The target is arsenate reductase (glutathione/glutaredoxin) from Poaceae.

Target sequence: MVRGNHRLAIIDVRDEERSYQAHIAGSHHFDSGSFAARMPELVQAASGKDTLVFHCALSQVRGPTCAQMFSDYLSETKEDSGIKNIMVLERGFNGWEASGQPVCRCTDAPCKGTCC

Starting antibody Fv, numbered sequentially along each chain: VH: EVKLHQSGAELVNPGASVKISCKAPGYNLNLNTIEWVKQRPGHGLEWIGEIYPGSGSTNYNEKFKDKATFTADTSSNTAYMQLSSLTSDDSAVYYCAKNGPLYWGQGTTVTVSS VL: DIELTQSPSSMYASLGERVTITCKASQDIENELNWFQQKPGKSPKTLIYHSSNLKDGVPSRFSGSGSGQDYSLIISSLEFEDMGIYYCLQLYNYPLTFGGGTKLELK

In silico complex, binder last:
């Protein structure tokens, strides 16, 4: 478990699943279907962070795709975002839940991380 | 377009080992999972397992955990699969694939001589 | 392990025909299903991911649909280059598993 690292944000790129499954507490939902258009919004949401961890269900397709897209975006814009690490959560949300890690079912947007 | 380049065909003796490489030039393997897949006529497609090259973490199909070993070298953007104690059942085409088999390598044929 | 059953195992179709290939999972896989094509002697080529998302560069005549346990690959108007074997793959849970394939041949 990534303990309370205030410089780390978890980016959930699941699509419809977010509406009926649990999620990782404090995670930010940037669905893969709209991800490209919302990358400027993600820069703002990641203010003060140096590490972003992307995930989808098993982190096989959508997670790595969005992570690479955002990495390219930061390189192309030459914005000083402060982001030093872009990573992908191994085994995704499904692995997180199956390993007994804490999940949240709140409807807050964004999740405040206090509802578990 | 992502292009995965696998090492060439192998003809090997029973009981030997073989190491197949999978290179993804121009791409950051640190963000990706590399999947390994076996294909034989009449046996369809079988998932061998995966490696996360960034961490070196592996996840094996139980069927193959004593047969296959995955490694990766992120500095060269190359993943490897070693197959050990080869038998005729190991004769197959082996694929690597990236991004939850979104991009596939060209395949490596392994033939175990009789 | 999650089993994927494809239907039909083989079929003939004419140019311009609408083709539907199905994949049934042994449990709900929540749209975590890819479709790929393999032509004789060639490596696989992924067409669809997450049930309905068309991979970049894949012709728009291909589409995917479904939910829960039941998924379909649709070719709206068959072209000559579409002949080959089509496979589904679930990415919902480990181990990753493949369907048995559907061989599509020109009539």
């Amino acid at each position: 478990m990534v303990r309370g690292n205030h410089r780390l944000a978890i980016i959930d790129v699941r699509d419809e699943e977010r509406s009926y499954q649990a999620h990782i507490a404090g995670s930010h939902h940037f669905d893969s279907g709209s991800f490209a258009a919302r990358m400027p919004e993600l820069v703002q949401a990641a203010s003060g962070k140096d590490t972003l961890v992307f995930h989808c269900a098993l982190s096989q397709v959508r997670g790595p795709t969005c992570a690479q897209m955002f990495s390219d975006y930061l390189s192309e814009t030459k914005e000083d975002s402060g982001i030093k690490n872009i990573m992908v959560l191994e085994r995704g949300f499904n692995g997180w839940e199956a390993s007994g890690q804490p999940v949240c079912r709140c409807t807050d947007a964004p999740c405040k991380g206090t509802c578990c | 377009e992502v292009k995965l380049h696998q090492s060439g065909a192998e003809l090997v003796n029973p009981g030997a080992s073989v190491k197949i490489s999978c290179k993804a030039p121009g791409y950051n393997l640190n963000l990706n999972t590399i999947e390994w897949v076996k294909q034989r006529p009449g046996h369809g497609l079988e998932w061998i397992g995966e490696i996360y090259p960034g961490s070196g973490s592996t996840n094996y199909n139980e069927k193959f955990k004593d047969k296959a070993t995955f490694t990766a070298d992120t500095s060269s953007n190359t993943a490897y699969m070693q197959l050990s104690s080869l038998t005729s059942d190991d004769s197959a085409v082996y694929y690597c694939a990236k991004n939850g088999p979104l991009y596939w390598g060209q395949g490596t044929t392994v033939t175990v001589s009789s | 392990d999650i089993e994927l059953t494809q239907s039909p195992s083989s079929m003939y179709a004419s140019l311009g025909e609408r083709v539907t290939i199905t994949c049934k999972a042994s449990q709900d896989i929540e749209n975590e299903l890819n479709w790929f094509q393999q032509k004789p002697g060639k490596s696989p080529k992924t067409l669809i991911y997450h049930s309905s998302n068309l991979k970049d560069g894949v012709p728009s005549r291909f589409s995917g649909s479904g939910s829960g346990q039941d998924y379909s690959l649709i070719i709206s108007s068959l072209e000559f280059e579409d002949m080959g074997i089509y496979y589904c793959l679930q990415l919902y849970n480990y181990p990753l598993t493949f369907g048995g394939g559907t061989k599509l041949e020109l009539k």

Every structure and every effect on binding described here is a computed prediction, with no measurement behind it.

## Step 1: heavy-chain 102, light-chain 31 and 92

Heavy-chain L102→H, light-chain N31→S and light-chain Y92→H together make the modelled interface deteriorate sharply. In the parent, here the starting design, L102 rests against the target's V61, N31 hydrogen-bonds to its E16, and the Y92 backbone bonds to its N94. The variant cannot be placed reliably, so its contacts are unknown and no single mutation can be blamed.

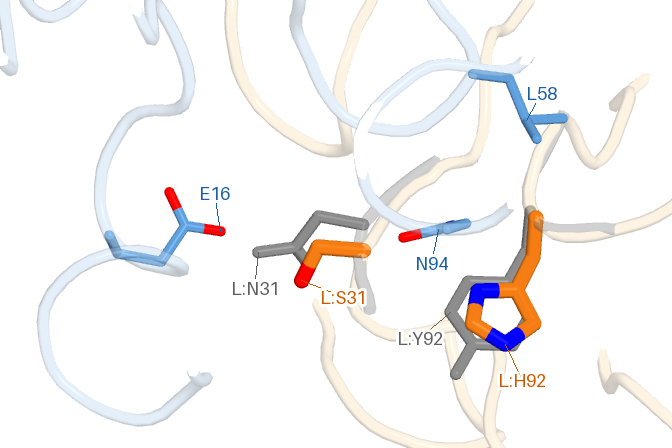
Light-chain Y92→H and N31→S near the target's E16, L58 and N94, with old side chains gray, new ones orange and target residues blue. The close-ups each come from a single predicted structure, whose polar contacts are dashed; the text goes by what most predictions agree on, which may be fewer bonds.

## Step 2: light-chain 50 and 94

With light-chain H50→Q and Y94→K, the design is far inferior by the score. H50 had hydrogen-bonded to the target's E16 and R62, while Y94 lay against its L58 and R91 and bonded to Q60. No dependable binding mode emerges. Losing both rings could be costly, and a lysine beside R91 might be repelled.

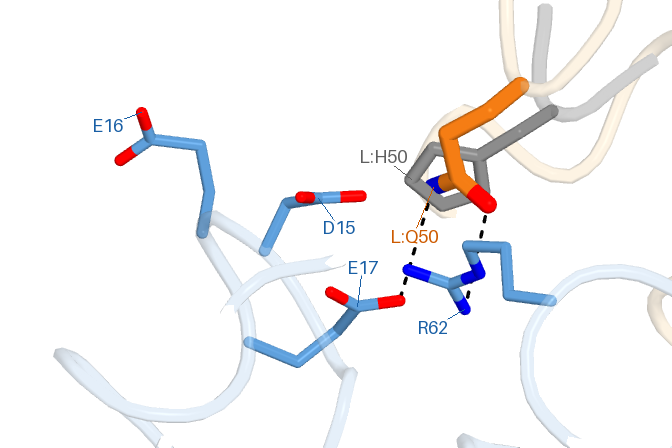
Light-chain H50→Q with the target's D15, E16, E17 and R62.

## Step 3: heavy-chain 100, light-chain 32

Pairing heavy-chain G100→Q with light-chain E32→Q is predicted to diminish binding greatly. The parent's G100 makes a backbone-to-backbone hydrogen bond with the target's Q60, and E32 forms a salt bridge with the target's R62. The variant's placement is uncertain. Glutamine could crowd the first site and cannot supply the charge at the second.

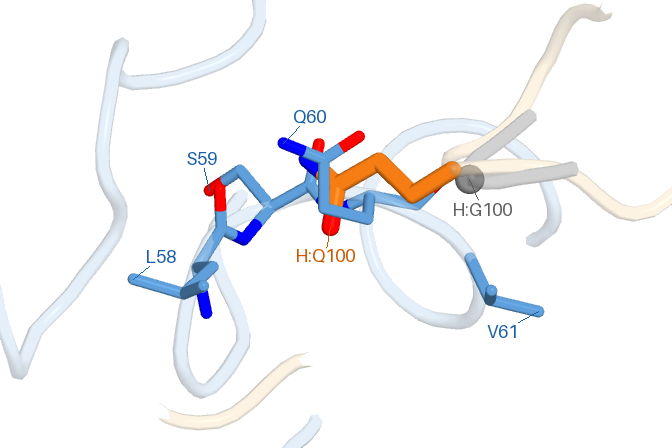
Heavy-chain G100→Q, laid onto the parent's pose, with the target's L58, S59, Q60 and V61.

## Step 4: heavy-chain 102

The mutation is heavy-chain L102→V, and the modelled interface deteriorates. Both side chains sit against the target's V61 from CDR-H3, so the contacts alone don't explain the loss. Shorter, beta-branched valine may fill the space less well.

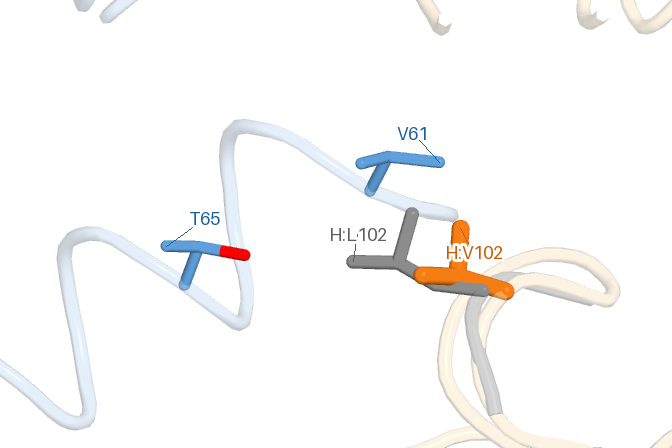
Heavy-chain L102→V beside the target's V61 and T65.

## Step 5: light-chain 92

Light-chain Y92→W is predicted to boost binding. Tryptophan keeps this CDR-L3 position's backbone hydrogen bond to the target's N94 and adds side-chain packing against Q21, A57 and N94. The larger ring probably covers surface that tyrosine left open. Elsewhere, heavy-chain N99 gains a bond to the target's V61 backbone, and light-chain H50 loses its bond to R62. This variant becomes the parent.

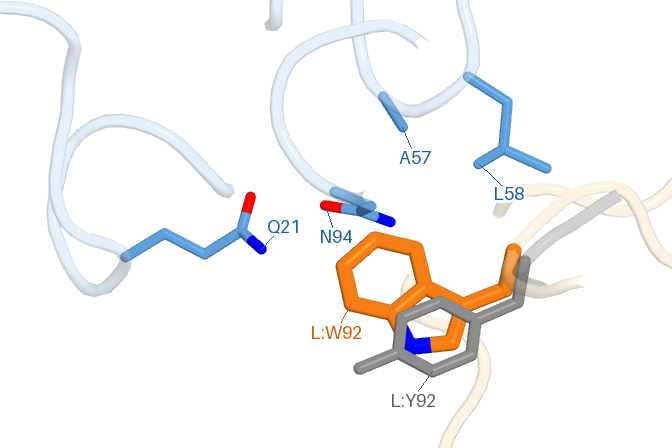
Light-chain Y92→W with the target's Q21, A57, L58 and N94.

## Step 6: heavy-chain 59

Heavy-chain N59→L leaves the score essentially unchanged. Asparagine in CDR-H2 lay against the target's R91, which leucine only grazes. Heavy-chain S57 picks up a hydrogen bond to R91, while heavy-chain N99 loses its bond to the V61 backbone. Gains and losses may cancel, and the parent is kept.

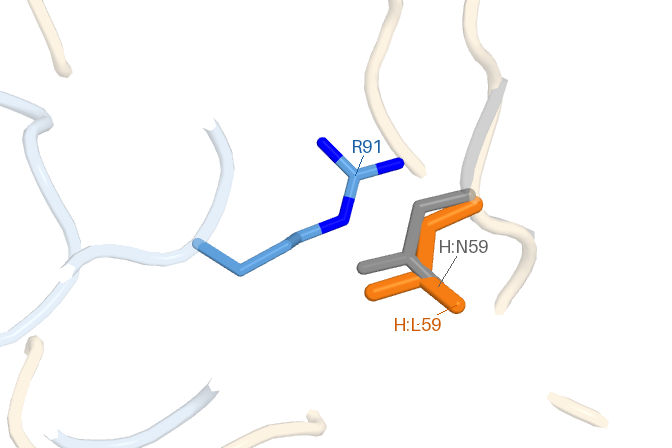
Heavy-chain N59→L next to the target's R91.

## Step 7: light-chain 91

After light-chain L91→D, the modelled interface is about as good as before. Aspartate sits against the target's Q60 as leucine did. Heavy-chain P101 now meets the target's V61, and light-chain H50 regains its bond to R62. Position 91 apparently need not be hydrophobic, but the mutation is not carried forward.

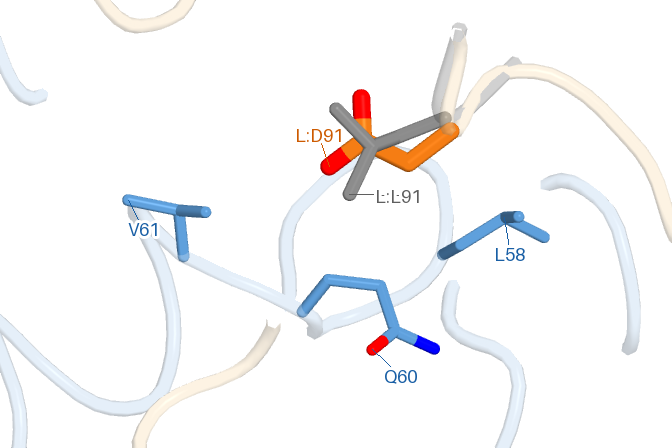
Light-chain L91→D with the target's L58, Q60 and V61.

## Step 8: light-chain 49

The light-chain Y49→P variant is inferior by the score. This framework tyrosine leans on the target's V61, which proline hardly reaches. Hydrogen bonds also vanish from heavy-chain N99 to the target's V61, heavy-chain G100 to Q60, and light-chain N31 to E16. Such scattered losses suggest that proline shifts the surrounding fit as well as removing a ring.

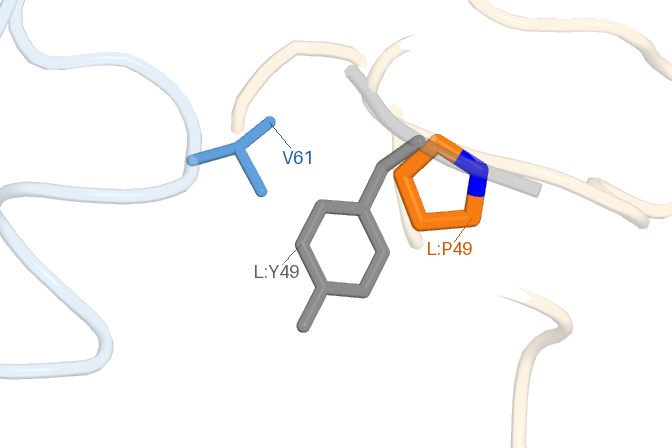
Light-chain Y49→P beside the target's V61.

## Step 9: heavy-chain 33, 58 and 100

Heavy-chain T33→S, T58→V and G100→L are jointly predicted to diminish binding. S33 gains a hydrogen bond to the target's Q60, and V58 retains the backbone bond to R91. L100, however, loses glycine's backbone bond to Q60 and only brushes Q60 and V61. Heavy-chain N99 also lets go of the target's V61, and light-chain W92 loses its packing on the target's N94. Bulk at position 100 is a plausible cause, though it is not tested alone.

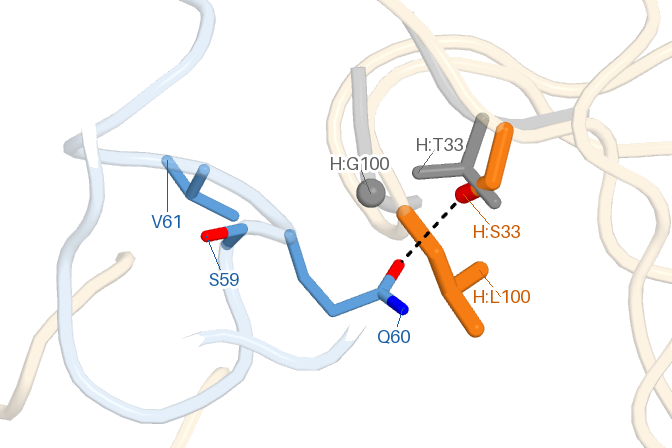
Heavy-chain G100→L and T33→S with the target's S59, Q60 and V61.

## Step 10: light-chain 93

Light-chain N93→R makes no appreciable difference to predicted binding. Asparagine skims the target's L58, and arginine skims L58 and N94. Neither engages firmly, which probably explains the tolerance. The parent keeps N93.

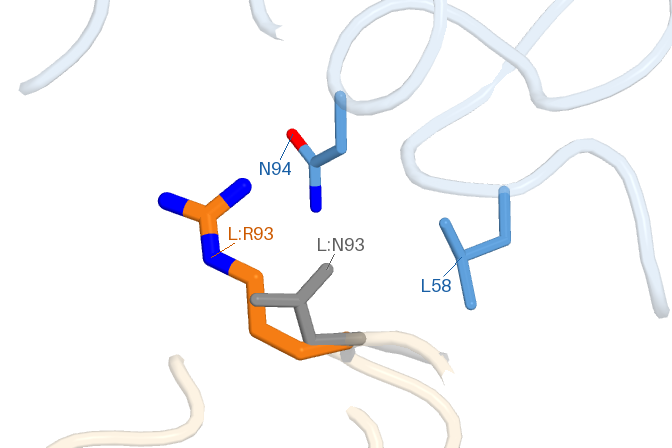
Light-chain N93→R near the target's L58 and N94.

## Step 11: heavy-chain 31, light-chain 94

When heavy-chain L31→R joins light-chain Y94→P, the modelled interface deteriorates severely. L31 in CDR-H1 had nestled among the target's A67, Q68, I86, M87 and V88, a mostly nonpolar patch ill suited to a charge. Proline removes the ring that lay against the target's L58 and R91. Either could be responsible, and the variant has no trustworthy pose to inspect.

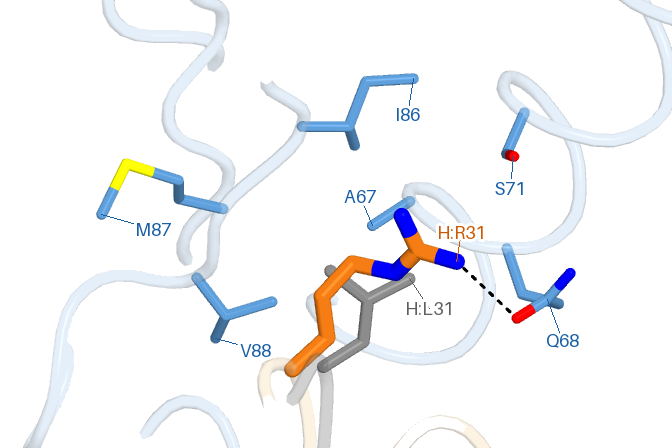
Heavy-chain L31→R with the target's A67, Q68, S71, I86, M87 and V88.

## Step 12: heavy-chain 52, light-chain 32 and 49

Combining heavy-chain Y52→R with light-chain E32→D and Y49→I gives a design that is much inferior by the score. In the parent, Y52 lies against the target's E90 and bonds to the R91 backbone, E32 pairs with R62, and Y49 covers V61. Aspartate keeps the charge but shortens its reach, and both tyrosine rings are gone. With the complex too uncertain to interpret, these effects cannot be separated.

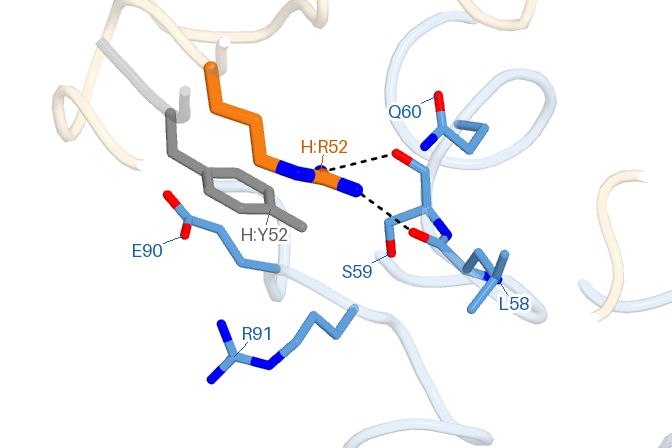
Heavy-chain Y52→R with the target's L58, S59, Q60, E90 and R91.

## Step 13: light-chain 32

On its own, light-chain E32→T is predicted to diminish binding drastically. The CDR-L1 glutamate touches the target's A57 and forms the salt bridge to R62, despite lying near the like-charged E17. Threonine is short and neutral, and no convincing placement is found for the variant. The salt bridge likely outweighs the repulsion. A need for both charge and reach would also fit the glutamine and aspartate variants, although those carried other mutations.

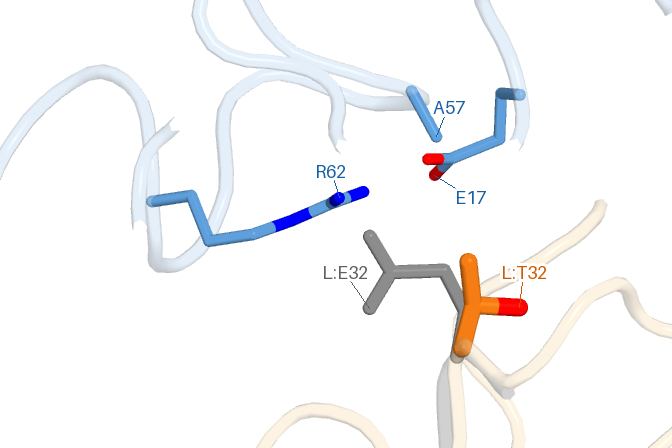
Light-chain E32→T with the target's E17, A57 and R62.

## Step 14: heavy-chain 99, light-chain 30 and 92

With heavy-chain N99→G, light-chain E30→G and light-chain W92→Y, the modelled interface improves. N99 had bonded to the target's T65 and the backbone of Q60 and V61, and E30 to its Y20, whereas the glycines make only glancing contact. Y92 keeps the backbone bond to the target's N94 but gives up tryptophan's packing. Light-chain H50 regains its bond to R62, while heavy-chain L31 loses touch with I86 and light-chain Y94 loses its bond to Q60.

These changes, mostly losses, don't explain the gain. Glycine might let the loops relax, and removing E30 might ease repulsion from the target's E16 and E17. All three mutations pass into the new parent.

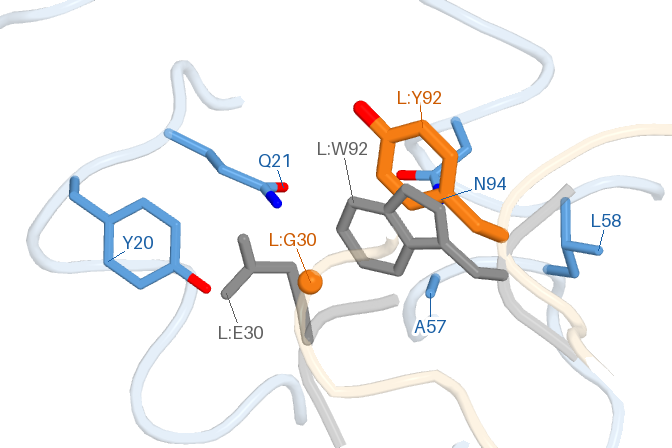
Light-chain W92→Y and E30→G with the target's Y20, Q21, A57, L58 and N94.

## Step 15: heavy-chain 52, light-chain 96

Heavy-chain Y52→R plus light-chain L96→H is far inferior by the score. Arginine still lies against the target's E90 and adds bonds to the backbone of L58 and S59, while H96, like leucine, is only marginally in contact with Q60. Light-chain E32, Y49 and H50 find new contacts. However, heavy-chain E35 loses its bond to the target's Q60, light-chain Y92 its bond to the target's N94, and E32 its packing against A57. The new contacts seem to come at the expense of better ones.

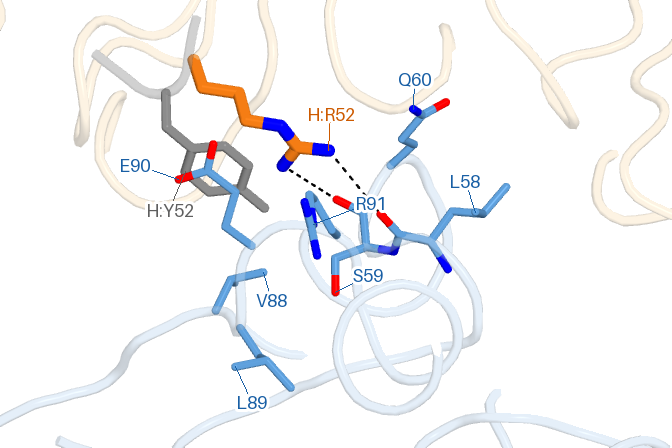
Heavy-chain Y52→R with the target's L58, S59, Q60, V88, L89, E90 and R91.

## Step 16: heavy-chain 59, light-chain 92

Heavy-chain N59→L together with light-chain Y92→W is predicted to boost binding. Tryptophan spreads over the target's E17, Q21 and A57, keeping the backbone bond to N94. L59 again loosens contact with the target's R91 as heavy-chain S57 bonds to it. Heavy-chain T33 gains a bond to Q60, and heavy-chain L31 returns to I86. Steps 5 and 6 point to tryptophan as the likelier contributor, though on earlier parents. Both mutations are carried forward.

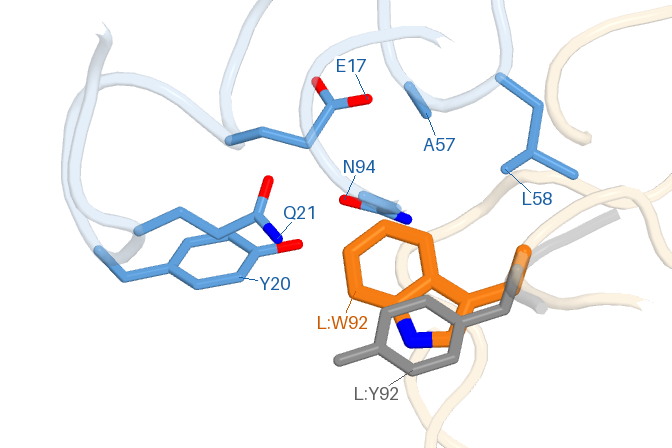
Light-chain Y92→W with the target's E17, Y20, Q21, A57, L58 and N94.

## Step 17: heavy-chain 99, light-chain 92 and 93

The modelled interface deteriorates greatly under heavy-chain G99→S with light-chain W92→T and N93→T. T92 adds a side-chain hydrogen bond to the target's N94 but abandons the packing against E17, Q21 and A57. S99 and T93 stay at the fringe of contact, and heavy-chain G100 now bonds to the backbone of the target's Q60. Losing the large ring is the likeliest cost, though it is not isolated here.

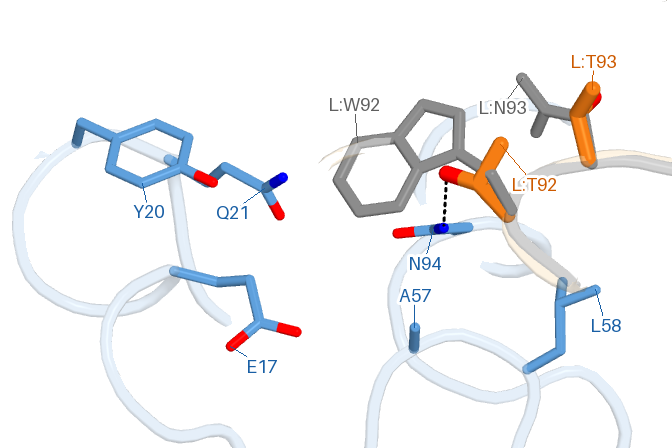
Light-chain W92→T and N93→T with the target's E17, Y20, Q21, A57, L58 and N94.

## Step 18: heavy-chain 35 and 57, light-chain 96

Heavy-chain E35→D and S57→I, with light-chain L96→H, are predicted to diminish binding substantially. The shorter D35 loses the hydrogen bond to the target's Q60. I57 rests on E90 but lacks the hydroxyl that bonded to E90 and R91. H96 moves against Q60, while heavy-chain T58 and G100 lose their backbone bonds to the target's R91 and Q60. Nonpolar contact seems a poor substitute for this polar network, though the blame cannot be divided.

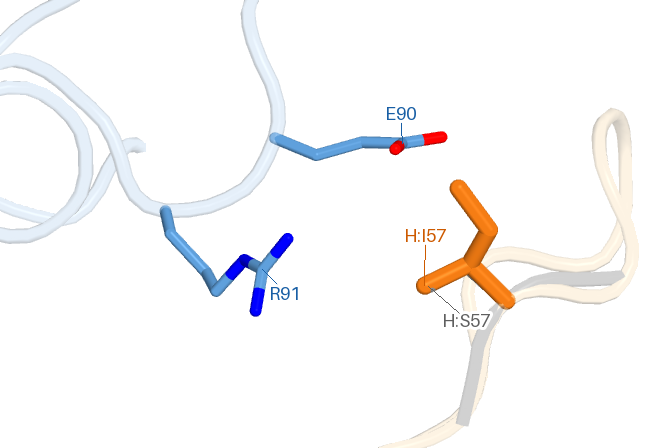
Heavy-chain S57→I with the target's E90 and R91.

## The design and its target

The best design is the one from step 16, carrying heavy-chain N59→L and N99→G with light-chain E30→G and Y92→W. It is far superior to the start by the score, and its interface is predicted with confidence.

Final sequence: VH: EVKLHQSGAELVNPGASVKISCKAPGYNLNLNTIEWVKQRPGHGLEWIGEIYPGSGSTLYNEKFKDKATFTADTSSNTAYMQLSSLTSDDSAVYYCAKGGPLYWGQGTTVTVSS VL: DIELTQSPSSMYASLGERVTITCKASQDIGNELNWFQQKPGKSPKTLIYHSSNLKDGVPSRFSGSGSGQDYSLIISSLEFEDMGIYYCLQLWNYPLTFGGGTKLELK

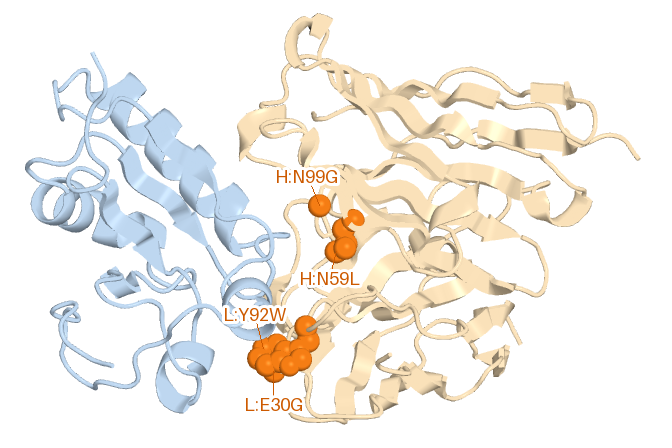
The final complex, with the target pale blue, the binder pale orange and side chains that differ from the start as orange spheres.

The predictions favor a long acidic side chain at light-chain 32 for the target's R62, and a large aromatic at light-chain 92 over its E17, Q21 and A57. Around the target's V61, they favor heavy-chain L102 and light-chain Y49 over valine and proline, respectively.

Other preferences rest on contacts and combined mutations, so they are less certain. The target's Q60 takes hydrogen bonds from heavy-chain T33, E35, E50 and the G100 backbone, while its E90 and R91 suit the small hydroxyls of heavy-chain S55 and S57, with Y52 alongside. Heavy-chain L31 fills the nonpolar patch around the target's M87. Light-chain N31 and H50 bond to the target's E16, and light-chain Y94 covers its L58 and R91. Glycine is compatible with heavy-chain 99 and light-chain 30, and heavy-chain 59 and light-chain 91 and 93 each tolerate the replacement tried.

The predictions argue against shortening or neutralizing light-chain E32 and, more tentatively, against bulk at heavy-chain 100, arginine at heavy-chain 31 or 52, histidine at light-chain 96, and giving up the contacting aromatic rings.